# Fitting an antibody Fv to ribosomal protein L30

This site poses a mixed chemical problem: arginines and a lysine lie among methionines, isoleucines and leucines, across helices and loops. A binder has to accommodate positive charge while covering the nonpolar surface beside it. The target is 50S ribosomal protein L30 from unclassified Candidatus Riflebacteria.

Target sequence: MHCAKCAASKSWRDIVALLQARSSTAKEKTMTEKKVTIKLIKSMIGATQRQIKTLRALGLRRMQQEVEQVATPQILGMLDKVQRWVEIK

Starting Fv: VH: EVQLQQSGAEIVRSGASVKLSCAASGFTIIEYEMHWVKQRPEQGLEWIGWIILEFGVTAYAPKFQGKATMTADTSSNTAYLQLSRLTSEDTAVYFCNGFRFDLDGPPLDYWGQGTTLTVSS VL: DVLMTQTPLSLPVSLGDQASISCRSSQSLLDILGNNALEWYLQKPGQSPKLLIYKGSNRYSGVPDRFSGSGSGTDFTLKISRVEAEDLGVYYCFQSMQLPPTFGGGTKLEIK

Here is the predicted structure of the unmutated complex.
């Protein structure tokens, strides 16, 4: 496990499943988008340019910075790529 | 030669919508953050939002949420800004900007020439 | 939003003088990579803005070395060592640390 702060918390895949489950428990014919709060919790030493660009596109540039994002497939895919540096609240 | 060519000046009636274009040459917009910036007469610069095609995401400044819609067409290498329900407050010059972050070196930064929008009553 | 305060609002100079423009942010702009998320732009009359300084202190390609940026965190300065006629216009600082990115109010550099 690369994220020491995640050792006692839900895995990223568990978090995604919960967000998808909440979306599907709205009325079956009406979907509501879910929002997540994302926090940058780890140094980017050794990160690739692509990983840095992903964090920039999410709006994260400072340690402990928090942003609110709609959990679209695009945002979830981005979070999967940088999950070792972020915490989902 | 790198260039962002914006569409020509517009005079549009209050209440209507307008769609401004920003065509890139010399680079592909997929690799850039495409920003839009508003400048009202004799006023400063306001950030409207960005569209980042690499990730398929947009972000808007709160005052433009619901007013502005950014899109892009990769086949024509063109970014678009649509403004709805126009009022006199929308009379301004609108700039597009292409920005490319680089981890180890200088960024790349290109600006269009601006499009003047005049909203008539 | 991060508030960007520029001073002075207007800076009259004689050609050949040194000019100094200040920008203060309401939050630190020092990012996780150790860079300041601050840019300086010049907008000449009738033109689009042009990048002068990125990451607080680095000159962009093609920018003369009479332009220099300094400062870190919340306080930044743009200096022009010998003002030329082509330097006249409005200078803006810009932060990209936190969404939404914001510009300072501008400093107009003009002839006395």
């Amino acid at each position: 496990m690369h994220c020491a702060k995640c050792a006692a918390s839900k895995s990223w895949r568990d978090i995604v499943a919960l967000l998808q489950a909440r979306s599907s428990t709205a009325k079956e014919k009406t979907m509501t988008e879910k929002k997540v709060t994302i926090k940058l919790i780890k140094s980017m030493i050794g990160a690739t340019q692509r990983q840095i660009k992903t964090l920039r596109a999410l709006g994260l540039r400072r340690m402990q910075q928090e942003v609110e994002q709609v959990a679209t497939p695009q945002i979830l895919g981005m979070l999967d790529k940088v999950q070792r540096w972020v915490e989902i609240k | 030669e790198v260039q962002l060519q914006q569409s020509g000046a517009e005079i549009v009636r209050s209440g209507a919508s307008v769609k401004l274009s920003c065509a890139a040459s010399g680079f592909t917009i997929i690799e850039y953050e495409m920003h839009w910036v508003k400048q009202r007469p004799e006023q400063g610069l306001e950030w409207i939002g960005w569209i980042i095609l690499e990730f398929g995401v947009t972000a808007y400044a709160p005052k433009f949420q619901g007013k502005a819609t950014m899109t892009a067409d990769t086949s024509s290498n063109t970014a678009y800004l649509q403004l709805s329900r126009l009022t006199s407050e929308d009379t301004a010059v609108y700039f597009c900007n292409g920005f490319r972050f680089d981890l180890d070196g200088p960024p790349l930064d290109y600006w269009g020439q601006g499009t003047t929008l005049t909203v008539s009553s | 939003d991060v508030l960007m305060t520029q001073t002075p609002l207007s800076l009259p100079v004689s050609l050949g003088d040194q000019a100094s423009i200040s920008c203060r942010s309401s939050q630190s702009l020092l990012d996780i990579l150790g860079n300041n998320a601050l840019e300086w732009y010049l907008q000449k009359p009738g033109q689009s803005p042009k990048l002068l300084i990125y990451k607080g202190s680095n000159r962009y390609s093609g920018v003369p070395d009479r332009f220099s940026g300094s400062g870190s965190g919340t306080d930044f300065t743009l200096k022009i060592s010998r003002v030329e006629a082509e330097d006249l216009g409005v200078y803006y600082c810009f932060q990209s640390m936190q969404l939404p990115p914001t510009f300072g109010g501008g400093t107009k550099l003009e002839i006395k």

HC and LC denote the binder's heavy and light chains, each numbered sequentially. Every structure and binding effect here comes from computation, not experiment.

Initially, HC faces the target helix carrying Arg50, Lys53 and Arg56, while LC meets the loops around Met44 and Arg61. Each step modifies the best design so far, the template, and is compared with it.

## Step 1: LC position 32

Changing LC isoleucine 32 to phenylalanine is predicted to be strongly favorable for binding. This CDR-L1 residue keeps its packing against target Leu40, Met44 and Arg61, and its main-chain hydrogen bond with Arg61. The ring trades target Ser43 and Met63 for Ile52, Leu55 and Arg62, probably filling this largely nonpolar recess better. Although HC Phe101 loses a backbone hydrogen bond to target Gln49, this becomes the template.

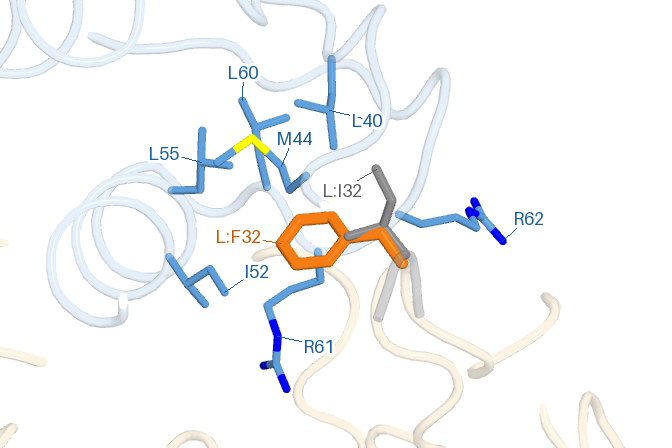
LC isoleucine 32 (gray) to phenylalanine (orange), with target residues in blue, including Leu40, Met44, Leu55 and Arg61. Only one of the repeated predictions is pictured each time, with dashes for its possible hydrogen bonds; the text follows the consensus of the predictions, so the two can differ.

## Step 2: HC position 99

With HC phenylalanine 99 changed to tyrosine, the predicted hold is neither tighter nor looser. Either ring in CDR-H3 only grazes target Arg56, so the hydroxyl apparently adds little. The template stays.

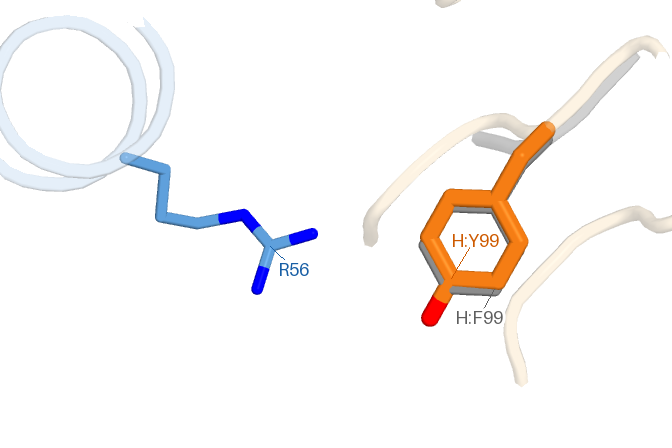
HC phenylalanine 99 to tyrosine, with target Arg56.

## Step 3: HC position 50

After HC tryptophan 50 to serine, predicted binding deteriorates sharply, and the complex cannot be modelled reliably. The indole in CDR-H2 rests on target Ala57; serine is presumably too small to cover that surface or support the surrounding loops. Tryptophan stays.

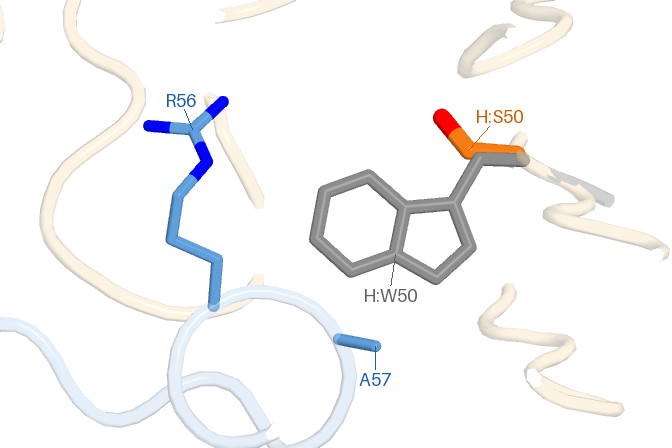
HC tryptophan 50 to serine, overlaid on the template's pose, with target Arg56 and Ala57.

## Step 4: LC position 97

If LC methionine 97 changes to isoleucine, the complex is expected to be more stable. Both residues, in CDR-L3, lie against target Arg61 and Arg62 and make a backbone hydrogen bond to Gln65. LC Gln98 gains a hydrogen bond to target Arg62, while Arg61 loses its salt bridge with LC Asp31 and a hydrogen bond with LC Ser96. The stiffer, branched side chain may steady the loop. Isoleucine joins the template.

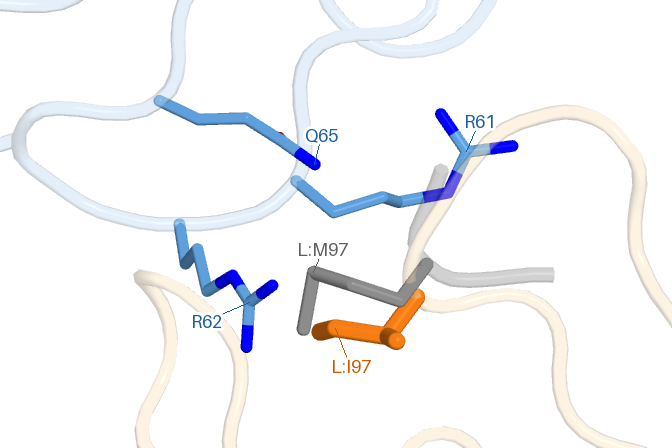
LC methionine 97 to isoleucine, with target Arg61, Arg62 and Gln65.

## Step 5: LC position 32

LC phenylalanine 32 to tyrosine is predicted to be neutral for binding. Tyrosine keeps the ring's contacts, adds target Leu60 and Met63, and hydrogen-bonds to the Leu60 backbone. LC Asp31 and Ser96 also recover their bonds to target Arg61. The cost of desolvating a hydroxyl may offset these gains. Phenylalanine remains for now.

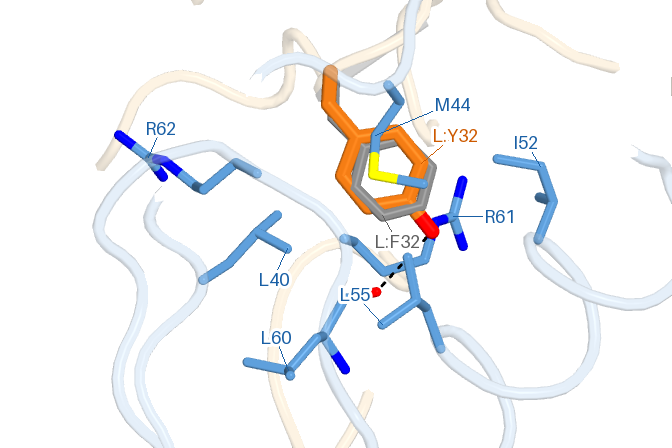
LC phenylalanine 32 to tyrosine, with target Met44, Leu55, Leu60 and Arg61.

## Step 6: HC position 55

Changing HC phenylalanine 55 to isoleucine gives a much looser predicted hold, with no dependable placement. The CDR-H2 ring spans target Arg50, Lys53, Thr54, Ala57 and Met78, a surface that a shorter, branched group probably cannot cover. The template stands.

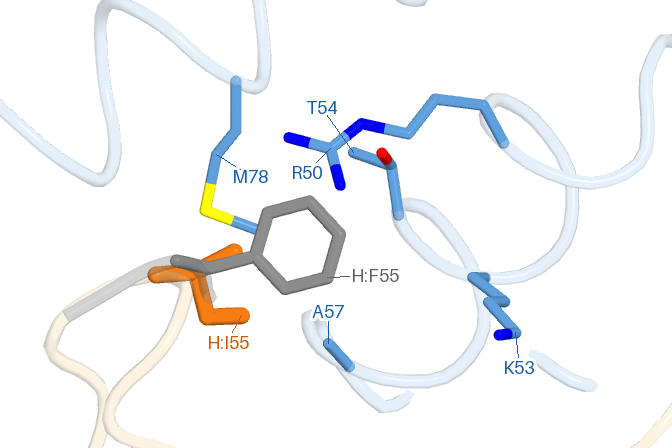
HC phenylalanine 55 to isoleucine, with target Arg50, Lys53, Thr54, Ala57 and Met78.

## Step 7: HC 99 and 103, LC 32 and 101

After HC phenylalanine 99 to tyrosine, HC leucine 103 to isoleucine, LC phenylalanine 32 to histidine and LC proline 101 to phenylalanine, predicted binding improves. LC His32 gives up target Ile52 and Arg62 but picks up Ser43 and Met63. Its backbone hydrogen-bonds to target Ser43 and its side chain to the Met44 backbone, so a small polar ring seems to suit the recess's rim.

HC Ile103 meets target Gln49 and Ile52 as leucine did, HC Tyr99 stays peripheral, and LC 101 has no persistent target contact before or after. Elsewhere, HC Trp50 reaches target Arg56, LC Leu33 reaches target Ile45, and LC Asp31 regains its salt bridge. No single change can take the credit, and all four enter the template.

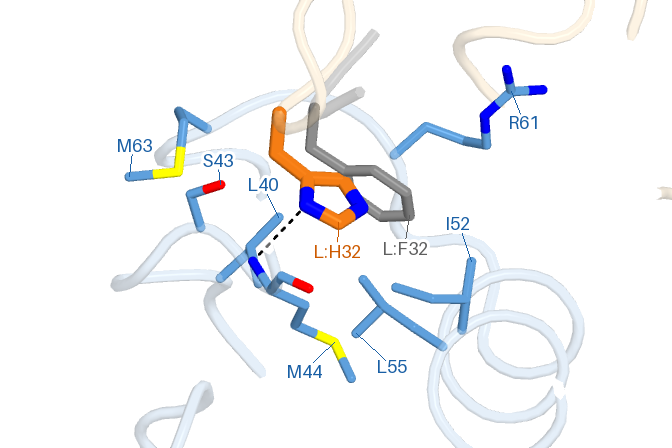
LC phenylalanine 32 to histidine, with target Leu40, Ser43, Met44 and Arg61.

## Step 8: HC 54, LC 30, 33 and 37

With HC glutamate 54 to aspartate, LC leucine 30 to glutamate, LC leucine 33 to phenylalanine and LC alanine 37 to asparagine, the complex is expected to be much less stable. The shorter HC Asp54 keeps the salt bridge to target Arg50 but loses packing there and the bridge to Lys53. LC Phe33 exchanges target Ile45 for Met44, and LC 30 remains marginal. HC Phe101 loses its contacts with target Gln49 and Ile52. New hydrogen bonds, from LC Asn37 to target Arg61 and LC His32 to target Ser43, apparently cannot compensate. The blame cannot be apportioned, and none is kept.

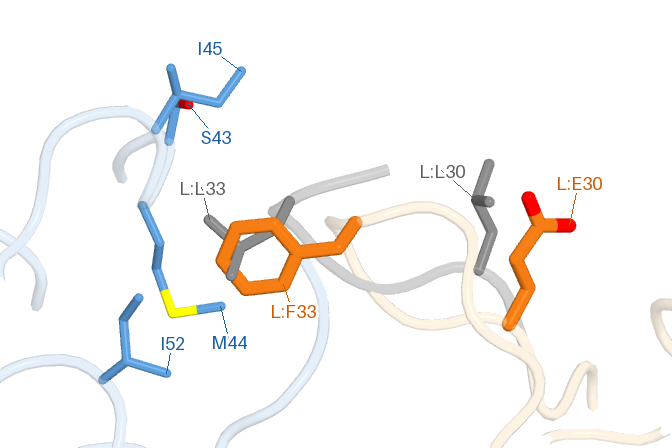
LC leucine 33 to phenylalanine and leucine 30 to glutamate, with target Ser43, Met44, Ile45 and Ile52.

## Step 9: HC position 55

HC phenylalanine 55 to tryptophan is predicted to be strongly unfavorable. The indole keeps the ring's partners except target Arg50, but HC Glu54 loses its bridge to target Lys53. HC Phe101 shifts from target Gln49 and Ile52 to Lys53, while HC Asp102 bonds to Gln49. The extra bulk seems to disturb its neighbors, so phenylalanine stays.

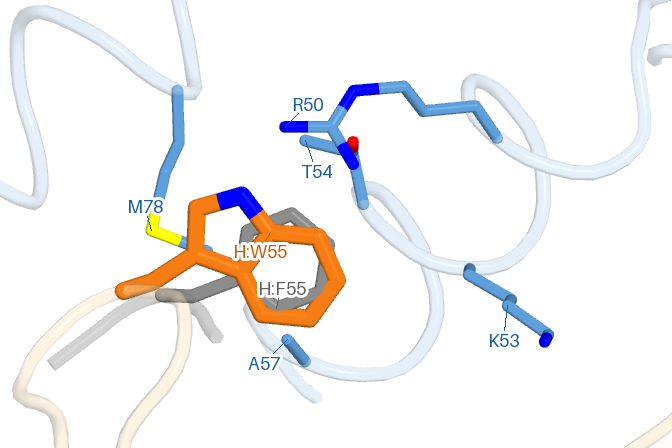
HC phenylalanine 55 to tryptophan, with target Arg50, Lys53 and Met78.

## Step 10: HC position 55

Changing HC phenylalanine 55 to leucine makes the predicted hold far looser and leaves the binding geometry uncertain. Leucine is nonpolar but has no flat face to lay along the target helix, suggesting that hydrophobicity alone is insufficient. The template is unchanged.

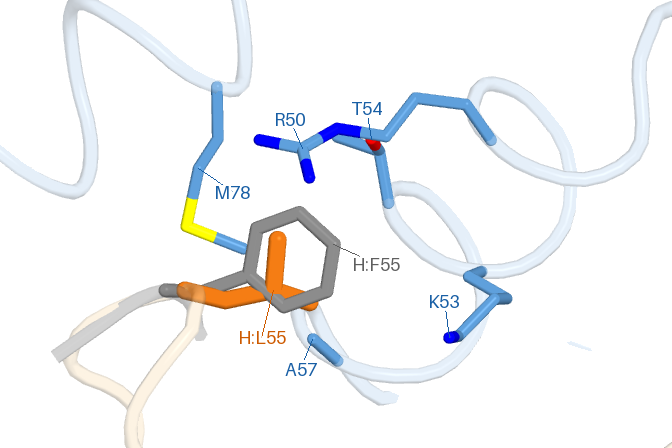
HC phenylalanine 55 to leucine, overlaid on the template's pose, with target Lys53, Thr54 and Ala57.

## Step 11: LC position 28

After LC serine 28 to leucine, predicted binding remains comparable. This CDR-L1 residue bonds to target Arg62 through its backbone, which leucine does equally well. LC Asp31's salt bridge and a Ser96 hydrogen bond to target Arg61 disappear without evident cost. Serine is retained.

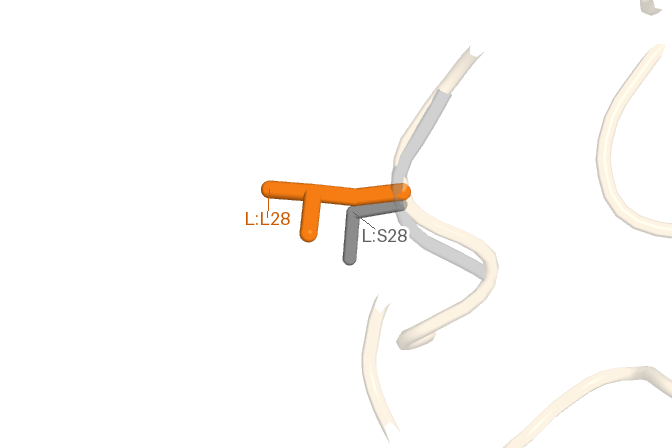
LC serine 28 to leucine, with no target residue near enough to show.

## Step 12: LC 32, 33, 97 and 101

If LC takes histidine 32 to serine, leucine 33 to aspartate, isoleucine 97 to methionine and phenylalanine 101 to methionine, the complex is expected to be far less stable. No trustworthy model emerges. Serine removes the ring from the recess, aspartate puts charge where leucine met target Ile45 and Ile52, and methionine 97 reverses step 4. Any of these could contribute, and all four changes are dropped.

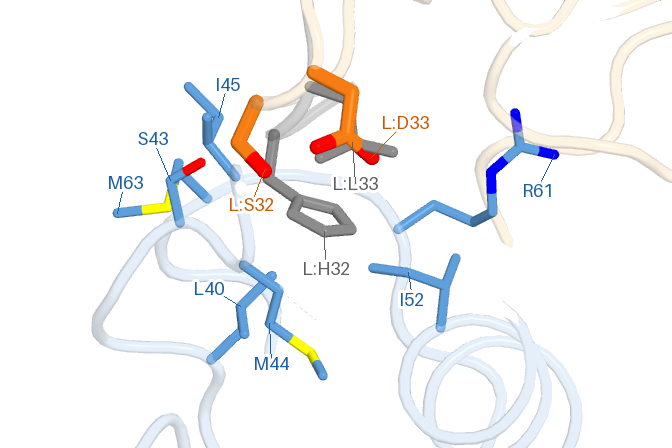
LC histidine 32 to serine and leucine 33 to aspartate, overlaid on the template's pose, with target Met44, Ile45 and Ile52.

## Step 13: LC position 30

LC leucine 30 to phenylalanine is predicted to be neutral. Either side chain only brushes target Arg62. LC Asp31's salt bridge disappears, but so does a close approach of like charges between HC Arg100 and target Lys53. Leucine stays.

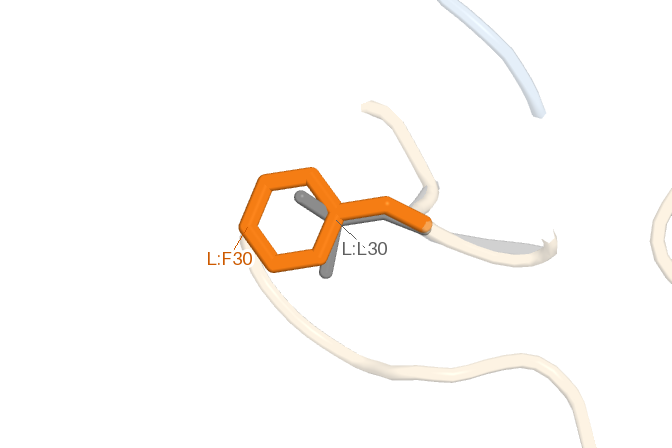
LC leucine 30 to phenylalanine, with no target residue within drawing range.

## Step 14: HC position 55

With HC phenylalanine 55 changed to glutamine, the predicted hold is much looser, and the Fv finds no well-defined position. A flexible amide is probably a poor substitute for a ring against target Ala57 and Met78. The template stands.

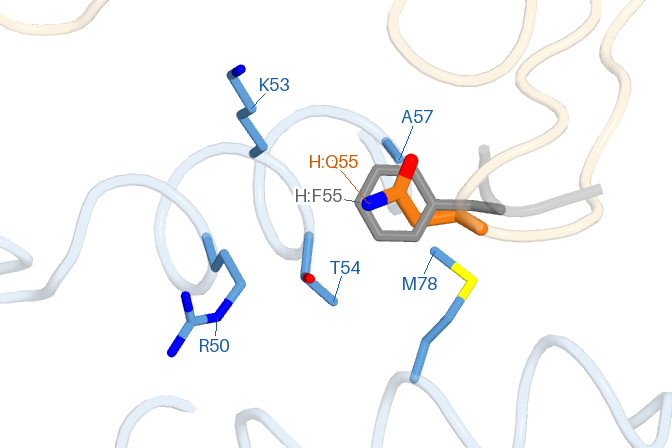
HC phenylalanine 55 to glutamine, with target Lys53, Ala57 and Met78.

## Step 15: LC position 33

After LC leucine 33 to arginine, predicted binding deteriorates greatly, without a reliable structure. Leucine covers target Ile45 and Ile52; arginine likely brings unwelcome charge to this nonpolar patch on an already basic surface. Leucine is kept.

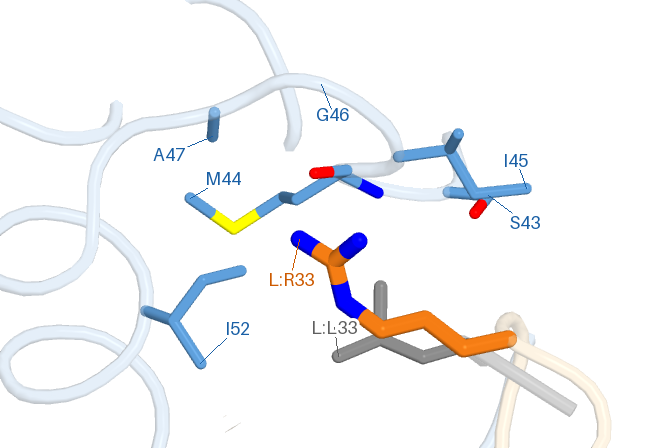
LC leucine 33 to arginine, overlaid on the template's pose, with target Met44, Ile45 and Ile52.

## Step 16: LC position 32

If LC histidine 32 changes to tryptophan, the complex is expected to be less stable. The indole retains target Met44 and Arg61 and gains Ile52, but loses Leu40, Ser43, Leu55, Met63 and the hydrogen bond to Met44. LC Leu33 also leaves target Ile45. The recess seems sized for a single ring, and histidine stays.

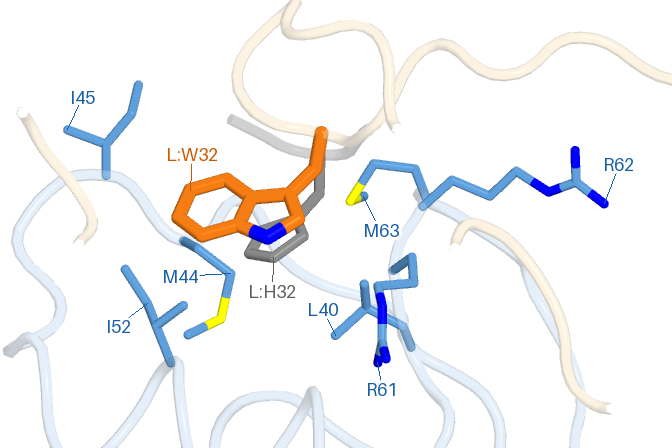
LC histidine 32 to tryptophan, with target Leu40, Met44, Ile52 and Arg61.

## Step 17: HC 55 and 56, LC 31 and 99

Combining HC phenylalanine 55 to tyrosine, HC glycine 56 to threonine, LC aspartate 31 to valine and LC leucine 99 to arginine is predicted to be strongly unfavorable. The complex cannot be placed with confidence. Tyrosine adds a hydroxyl at a sensitive position, threonine may strain the loop near target Gln74, valine removes a partner for target Arg61, and arginine adds positive charge near target Gly59. Their effects cannot be separated, and none is adopted.

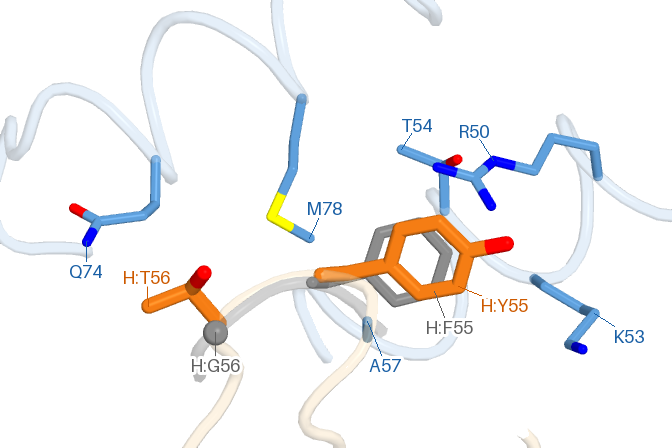
HC phenylalanine 55 to tyrosine and glycine 56 to threonine, overlaid on the template's pose, with target Thr54, Gln74 and Met78.

## What this target wants

The best design is the step 7 template, confidently modelled and predicted to bind far better than the start. Its new residues are HC Tyr99 and Ile103, and LC His32, Ile97 and Phe101.

Final Fv: VH: EVQLQQSGAEIVRSGASVKLSCAASGFTIIEYEMHWVKQRPEQGLEWIGWIILEFGVTAYAPKFQGKATMTADTSSNTAYLQLSRLTSEDTAVYFCNGYRFDIDGPPLDYWGQGTTLTVSS VL: DVLMTQTPLSLPVSLGDQASISCRSSQSLLDHLGNNALEWYLQKPGQSPKLLIYKGSNRYSGVPDRFSGSGSGTDFTLKISRVEAEDLGVYYCFQSIQLPFTFGGGTKLEIK

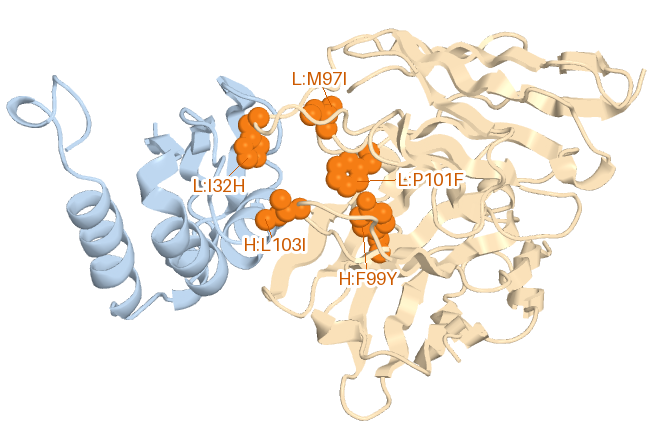
The final complex, with the target pale blue, the binder pale orange and side chains differing from the start as orange spheres.

The predictions favor phenylalanine at HC 55 and tryptophan at HC 50 against the target helix, and a single ring at LC 32 in the recess by target Leu40 and Met44. They also favor leucine at LC 33 over target Ile45 and Ile52, and isoleucine at LC 97 beside target Arg61 and Arg62. HC Glu33 and Glu54 supply countercharge, and HC Phe101 and Ile103 cover target Ile52, though none of these is tested alone. LC 28, LC 30 and HC 99 tolerate the single changes tried.

The models argue against aliphatic, amide or bulkier replacements at HC 55, serine at HC 50, tryptophan at LC 32 and arginine at LC 33. Overall, they favor closely fitting rings and nonpolar packing over simply adding hydrogen bonds.